# Mutating an antibody Fv against Staphylococcus aureus SAHV_0999

The target was SAHV_0999, a UPF0738 protein from Staphylococcus aureus. Its site combined strands and their loops with a neighbouring helical face.

Target sequence: MRLYINEIKIKDDILYCYTEDSIKGLSEVGQMLVDSDNYAFAYTLDDGKAYAYLIFVQETWTMLHENTTKKIIINDELELTEFHQELTYILDNIKGNNNYGKEFVATVEETFDIE

Starting Fv: VH: QVQLVQSGAEVKKPGASVKVSCKAFGYTFRRFQDHWVRQAPGQGLEWVGWIQPFKDRKRYAQKFQGRVTMTRDTSISTAYMELSRLRSDDTAVYYCARTDIIEIGSKMSWGQGTMVTVSS VL: DIQMTQSPSSVSASVGDRVTIACQASQYIDDFFNWYQQRPGKAPQLLIYKASSLNSGVPSRFSGSGSGTDFTLTINSLQPEDFATYYCQQSYMMLVTFGGGTKLEIK

This is the structural model for those sequences.
């Protein structure tokens, strides 16, 4: 199940991210995956039986890049404790890796200011 | 493009161990996730497990827990699968399949396969 | 573990025929689902990813459909080079499970 983040608000040391879908009963798994076809990152959650994916579309990336030290809280109820470590790992894996697709890689490198 | 080259065929006796290698050649080989898949003669594909470097993540199929060890040497872009306490029904072609990307819906490049024969 | 039930296990067809292969997951897997083709003596090759997206270089006579638990591979206008075994595969639980395979034989 894909749960799209469609709003991010900054307050103090926290990024408050919102999805229109309920996240009740979901806890973090913490692995992040790439959806290169849709220009998105997926953070894994589960309910003990099946996975759900928090989708961070391209529109959210500048806010994520600018706020790497802030806690991530979803729908005011779930902190993503592995988010920044996973994003760092994903960005390092994407850097110069044209197996993701040249246009995708270029977009990520530009957005996240990767050299 | 990534090209995967596996180590050569092996003949082993029951009770022995085998270690198969999978080396990437190509213009880009970065942090990668390796899958190992085997195919007994005339049979279907059977997933053995995967390994990736971040947080020493690895997963093995339940059937192979306790007998398989997956390792890697990123300095030479090589992954390894070691299977211990071999039995005759471990006779198969062992494929490495590599994702150089951490993608939803895994796209994989496959090695040529390594035939492992276990016979007395 | 998620079981992938593939049917039929084999099919014989003529060049030009339309062939349909089914795969059913034991649990909901969304579109975390791929189709592979394996020609005799060769490693498997990706045909379709995310249930319906054709991999680069795959002829348009191949198509995939479905989501959730029920998936279908269709080959329109079967060609001689389509003689192969076809495998479905899921990665929803961060584990990989293959279906039992469908051997396609040309009459």
């Amino acid at each position: 199940m894909r749960l799209y983040i469609n709003e991010i608000k900054i307050k103090d040391d926290i990024l408050y991210c919102y999805t229109e879908d309920s996240i009740k009963g979901l806890s973090e798994v913490g692995q992040m995956l790439v959806d290169s076809d849709n220009y998105a990152f997926a953070y894994t959650l589960d309910d003990g039986k099946a996975y759900a994916y928090l989708i961070f579309v391209q529109e959210t990336w500048t806010m994520l890049h600018e706020n790497t030290t802030k806690k991530i809280i979803i729908n005011d109820e779930l902190e993503l404790t592995e988010f920044h470590q996973e994003l760092t790992y994903i960005l390092d894996n994407i850097k110069g890796n044209n197996n993701y697709g040249k246009e995708f890689v270029a977009t990520v490198e530009e957005t996240f200011d990767i050299e | 493009q990534v090209q995967l080259v596996q180590s050569g065929a092996e003949v082993k006796k029951p009770g022995a161990s085998v270690k198969v290698s999978c080396k990437a050649f190509g213009y880009t080989f970065r942090r990668f996730q390796d899958h190992w898949v085997r195919q007994a003669p005339g049979q279907g594909l059977e997933w053995v497990g995967w390994i990736q470097p971040f947080k020493d993540r690895k997963r093995y199929a339940q059937k192979f827990q306790g007998r398989v060890t997956m390792t890697r040497d990123t300095s030479i872009s090589t992954a390894y699968m070691e299977l211990s306490r071999l039995r005759s029904d471990d006779t198969a072609v062992y494929y490495c399949a590599r994702t150089d990307i951490i993608e939803i819906g895994s796209k994989m490049s496959w090695g040529q396969g390594t035939m492992v024969t276990v016979s007395s | 573990d998620i079981q992938m039930t593939q049917s039929p296990s084999s099919v014989s067809a003529s060049v030009g025929d339309r062939v349909t292969i089914a795969c059913q997951a034991s649990q909901y897997i969304d579109d975390f689902f791929n189709w592979y083709q394996q020609r005799p003596g060769k490693a498997p090759q990706l045909l379709i990813y995310k249930a319906s997206s054709l991999n680069s270089g795959v002829p348009s006579r191949f198509s995939g459909s479905g989501s959730g638990t029920d998936f279908t591979l269709t080959i329109n206008s079967l060609q001689p080079e389509d003689f192969a075994t076809y495998y479905c595969q899921q990665s929803y639980m961060m584990l990989v499970t293959f279906g039992g395979g469908t051997k396609l034989e040309i009459k």

Structures and effects on binding were all computed, not measured, with each verdict resting on a prediction model's assessment of the interface. Numbering is sequential along each chain; binder residues carry VH or VL, and unprefixed residues are the target's.

Initially, CDR-H3 paired with the backbone of V34, CDR-H1 and CDR-H2 met the helix around Y89, and VL covered R2, Y51 and Y53. Each design was built on the best so far, called the reference.

## Design 1

VH R30→N + I101→A + I102→L + E103→I was predicted to be tolerated, leaving the reference unchanged. VH L102 kept the backbone bond to V34. VH I103 removed a like charge near D35 and lay against Y100, but gave up hydrogen bonds to S36, so gains and losses may have cancelled.

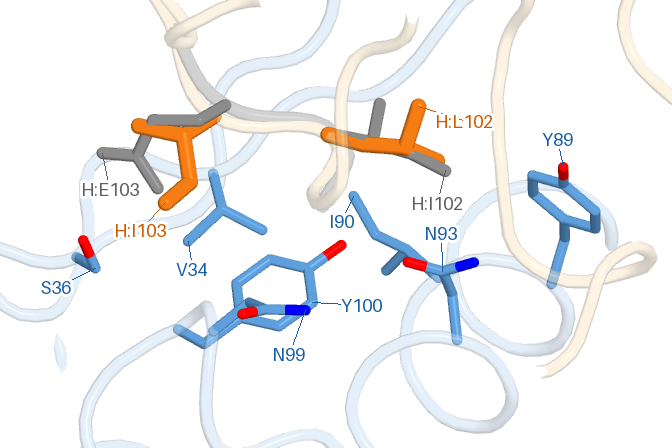
VH I102→L + E103→I near V34, S36, Y89 and Y100, with old side chains gray, new ones orange and target residues blue. Here and below, any dashes link polar atoms that lie close in one sampled model; a bond that most other predictions lack is treated as absent in the text.

## Design 2

VH F54→L + K55→T + I101→Y + VL M94→W ranked level with the reference and was not kept. VH 54 and 55 let go of the helix, losing salt bridges to E82 and E86. In the shifted pose, new CDR-H1 contacts with Y89 and N93 perhaps compensated.

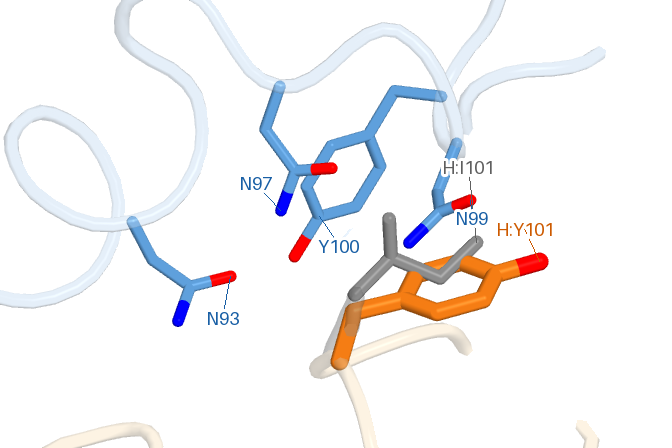
VH I101→Y beside N99 and Y100.

## Design 3

With VH D100→S + I101→T + VL Y28→R + Y49→K, predicted affinity held steady and the reference stayed. Both new VH residues retained their partners, and VL R28 made a backbone bond to K49. The pose shifted, adding hydrogen bonds to Y89 but separating VH K55 from E82.

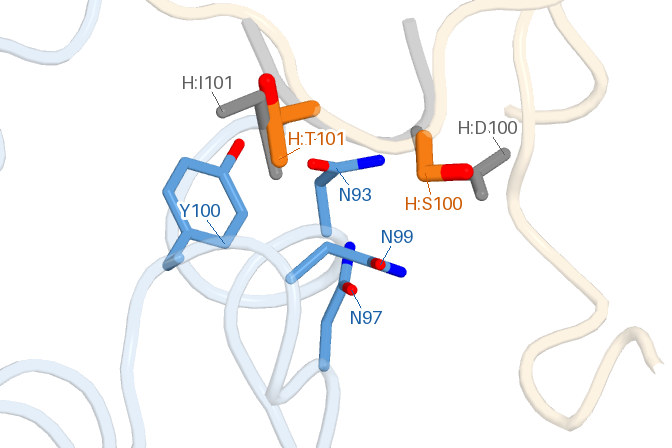
VH D100→S + I101→T near N97, N99 and Y100.

## Design 4

VH I104→L was predicted to boost binding greatly and became the reference. Leucine kept the L33 contact and V34 backbone bond while also reaching D35 and Y53. Moving the branch one carbon outward probably fitted this strand surface better. The pose shifted too, with VH R31 switching its salt bridge from D92 to E86.

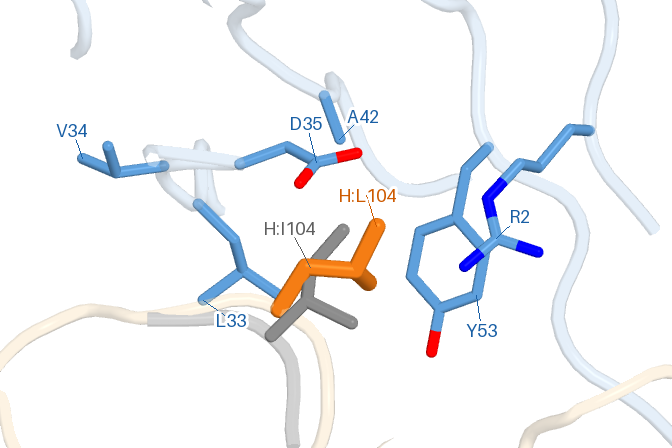
VH I104→L among L33, V34, D35 and Y53.

## Design 5

VH Q52→L + I101→L + E103→I ranked lower and was dropped. VH 101 left Y100, while VH I103 took up that contact and lost the S36 hydrogen bonds. VH I102 also came off Y89, and VL K50 off D35. No single mutation could be blamed.

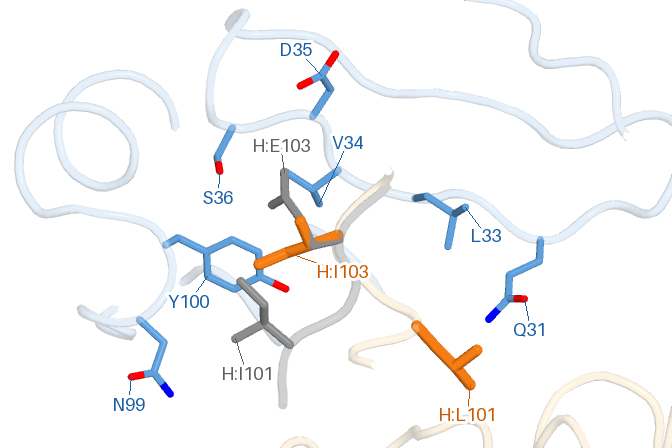
VH I101→L + E103→I near Q31, S36 and Y100.

## Design 6

VH P53→T + I101→A + I102→N improved the modelled interface and was carried forward. VH N102 stayed against Y89 and I90 and now hydrogen-bonded to Y89 and N93, suggesting that an amide suited this partly polar niche. The VH A101 backbone bonded to Q31, whereas VH T53 made no lasting contact.

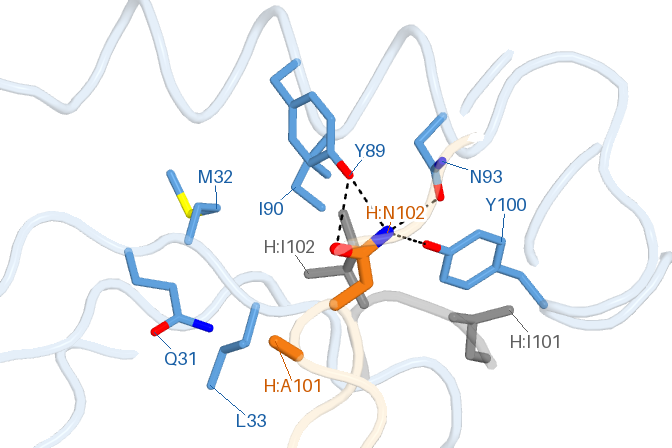
VH I101→A + I102→N with Q31, Y89, I90 and N93.

## Design 7

With VH R30→D + D100→N + VL M93→A + M94→W, predicted affinity rose, giving a new reference. VL W94 kept methionine's contacts and spread onto K49 and A50, plausibly because its broad ring covered the loop better. VH 30 traded Y100 packing for a hydrogen bond to N93. The other mutated residues only grazed the target.

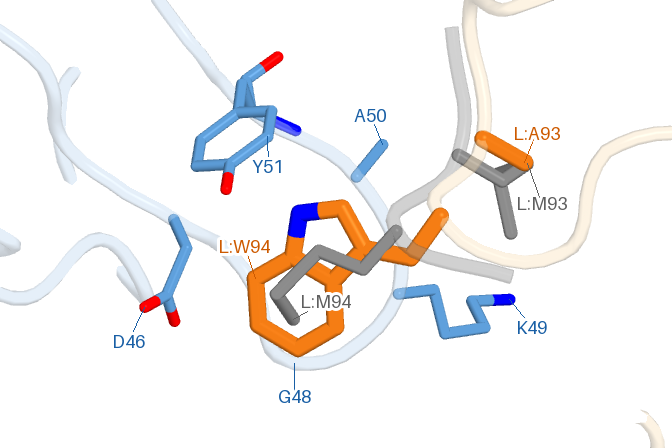
VL M93→A + M94→W against G48, K49, A50 and Y51.

## Design 8

VL D31→Y was predicted to be damaging and was discarded. The salt bridge to R2 disappeared, and tyrosine hydrogen-bonded to D37 and N38 in a different pose. That charge pair had probably helped orient VL.

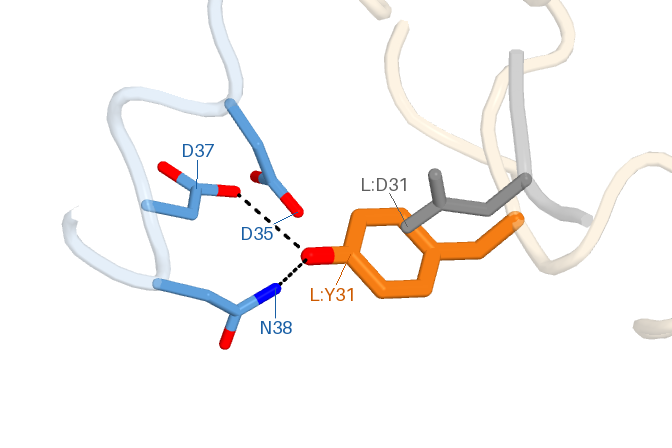
VL D31→Y near D37 and N38, with the old binder laid onto the new pose.

## Design 9

VH Q52→L + N102→M + VL W94→S ranked slightly lower, so the reference stood. VH M102 preserved packing but lacked the hydrogen bonds to Y89 and N93, VH L52 lost one to Q31, and VL S94 covered much less of the loop. New CDR-H1 contacts with N99 and Y100 may have softened the cost.

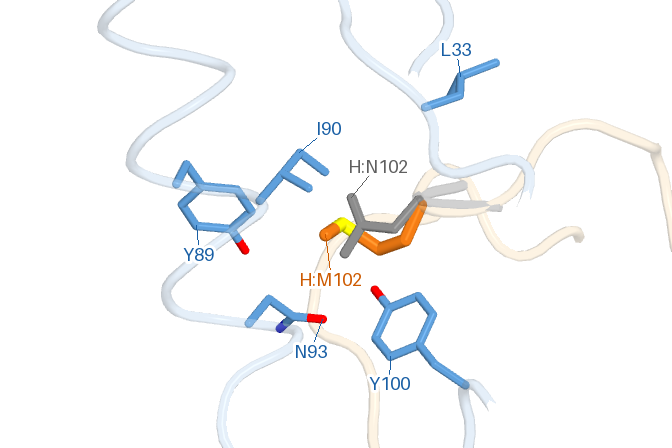
VH N102→M beside Y89, I90 and N93.

## Design 10

VH E103→I + G105→S was predicted to be advantageous and became the reference. VH 103 rested on Y100 before and after, VH S105 had no steady partner, and VL K50 lost its D35 salt bridge, so contacts did not explain the gain. Shedding a charge near acidic D35 might have helped, although designs 1 and 5 carried the same isoleucine without improving.

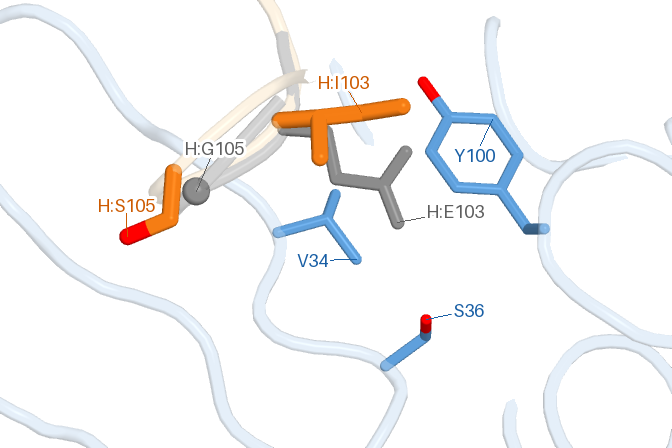
VH E103→I + G105→S near V34, S36 and Y100.

## Design 11

After VH D30→N + N102→L + VL S91→L, predicted affinity fell, and the mutations were not retained. VH N30 still hydrogen-bonded to Y89 and N93, but VH L102 could not, a plausible cause. VH L104 also slipped off L33, while VL 91 remained without a steady contact.

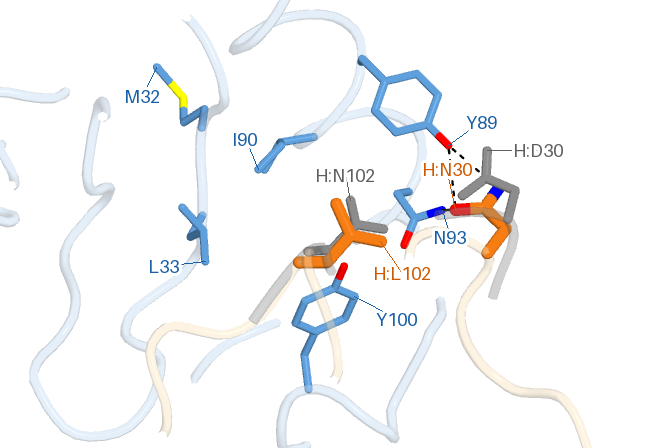
VH D30→N + N102→L with Y89, I90 and N93.

## Design 12

VH F29→S + D30→T + K58→T was predicted to be neutral and did not replace the reference. VH T30 maintained the hydrogen bonds to Y89 and N93, suggesting that a charge was unnecessary there. Neither other position engaged the target steadily, before or after.

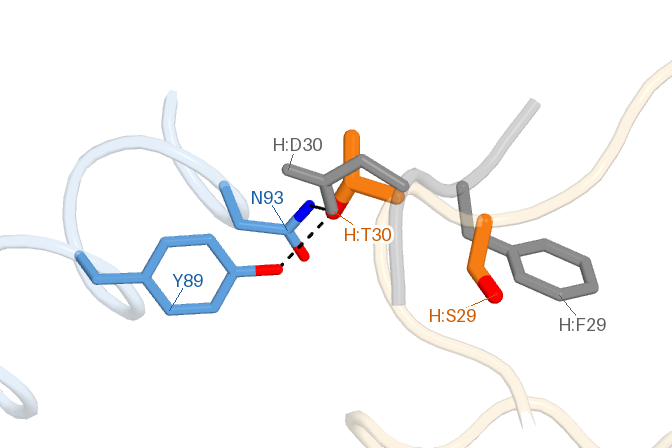
VH F29→S + D30→T near Y89 and N93.

## Design 13

VL F32→Q probably diminished predicted binding and was set aside. The ring had lain against R2 and Y53, whereas glutamine merely brushed R2, apparently a poor substitute for a flat aromatic face. VH I103 also lost Y100, and VL K50 its salt bridge to D37.

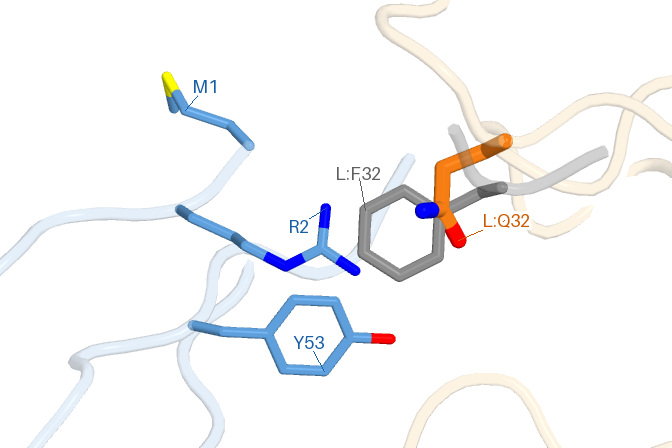
VL F32→Q beside M1, R2 and Y53.

## Design 14

With VH R31→M + W50→L + VL Y92→G + A93→I, the modelled interface deteriorated sharply, and the reference held. Neutral VH M31 could not form the E86 salt bridge, and VL G92 lost the packing on M1 and A50. VH N102 also left Y89, and VL W94 lost its K49 backbone bond, so the damage may have involved both chains.

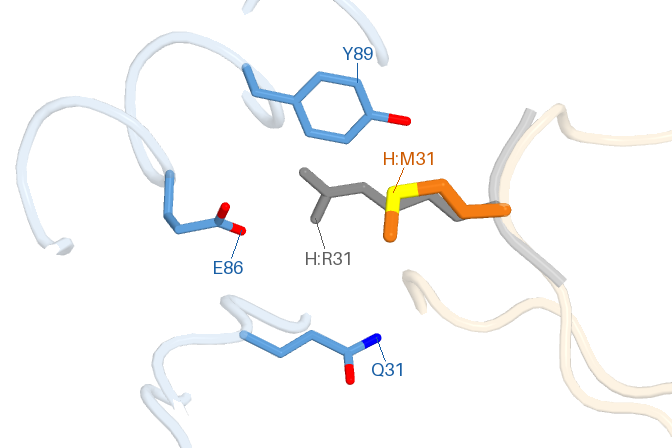
VH R31→M near Q31, E86 and Y89.

## Design 15

VH D30→N + Q52→L + N102→L + VL N55→Q ranked far lower and was rejected. Both VH 30 and VH 102 lost their hydrogen bonds to Y89 and N93. In design 11, VH N30 had kept them, which may explain the steeper fall here. Neither VH L52 nor VL Q55 made steady contact.

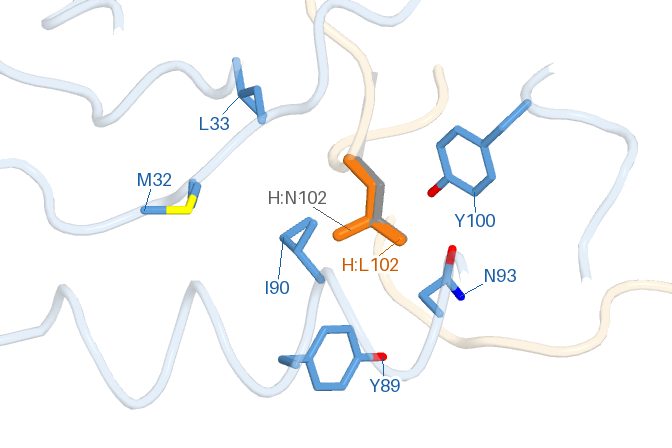
VH N102→L among L33, Y89, I90 and N93.

## What the target wants from a binder

Design 10 was the best overall and ranked far higher than the start. It carried VH R30→D + P53→T + D100→N + I101→A + I102→N + E103→I + I104→L + G105→S and VL M93→A + M94→W.

Final Fv: VH: QVQLVQSGAEVKKPGASVKVSCKAFGYTFDRFQDHWVRQAPGQGLEWVGWIQTFKDRKRYAQKFQGRVTMTRDTSISTAYMELSRLRSDDTAVYYCARTNANILSSKMSWGQGTMVTVSS VL: DIQMTQSPSSVSASVGDRVTIACQASQYIDDFFNWYQQRPGKAPQLLIYKASSLNSGVPSRFSGSGSGTDFTLTINSLQPEDFATYYCQQSYAWLVTFGGGTKLEIK

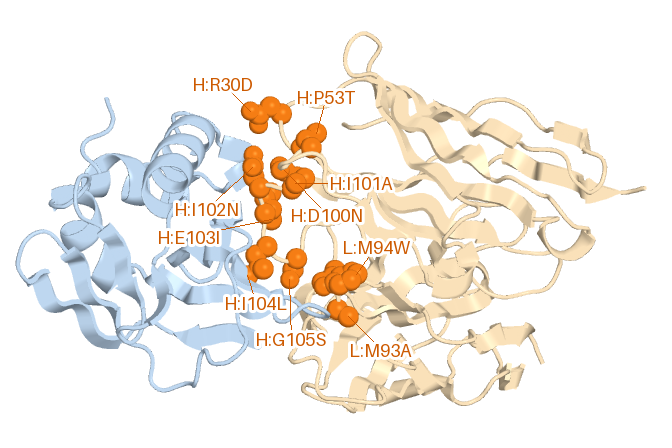
The final complex, target pale blue and binder pale orange, with side chains that differ from the start as orange spheres.

The predictions favored a CDR-H3 paired with the V34 backbone, with leucine at VH 104 against L33, D35 and Y53, the only gain traced to a single mutation. Towards Y89 and N93 they favored small hydrogen-bonding side chains: asparagine at VH 102, and aspartate or threonine at VH 30. Those preferences, like VH I103 on Y100, VH R31 opposite E86, VL Y92 on M1 and VL W94 over the K49 loop, were inferred from combined mutations. Around R2, they favored an acid at VL 31 and probably an aromatic ring at VL 32.

They disfavored designs that put a hydrophobic residue back at VH 102, removed the VL 31 charge, or stripped the VH 31 charge and VL 92 ring together.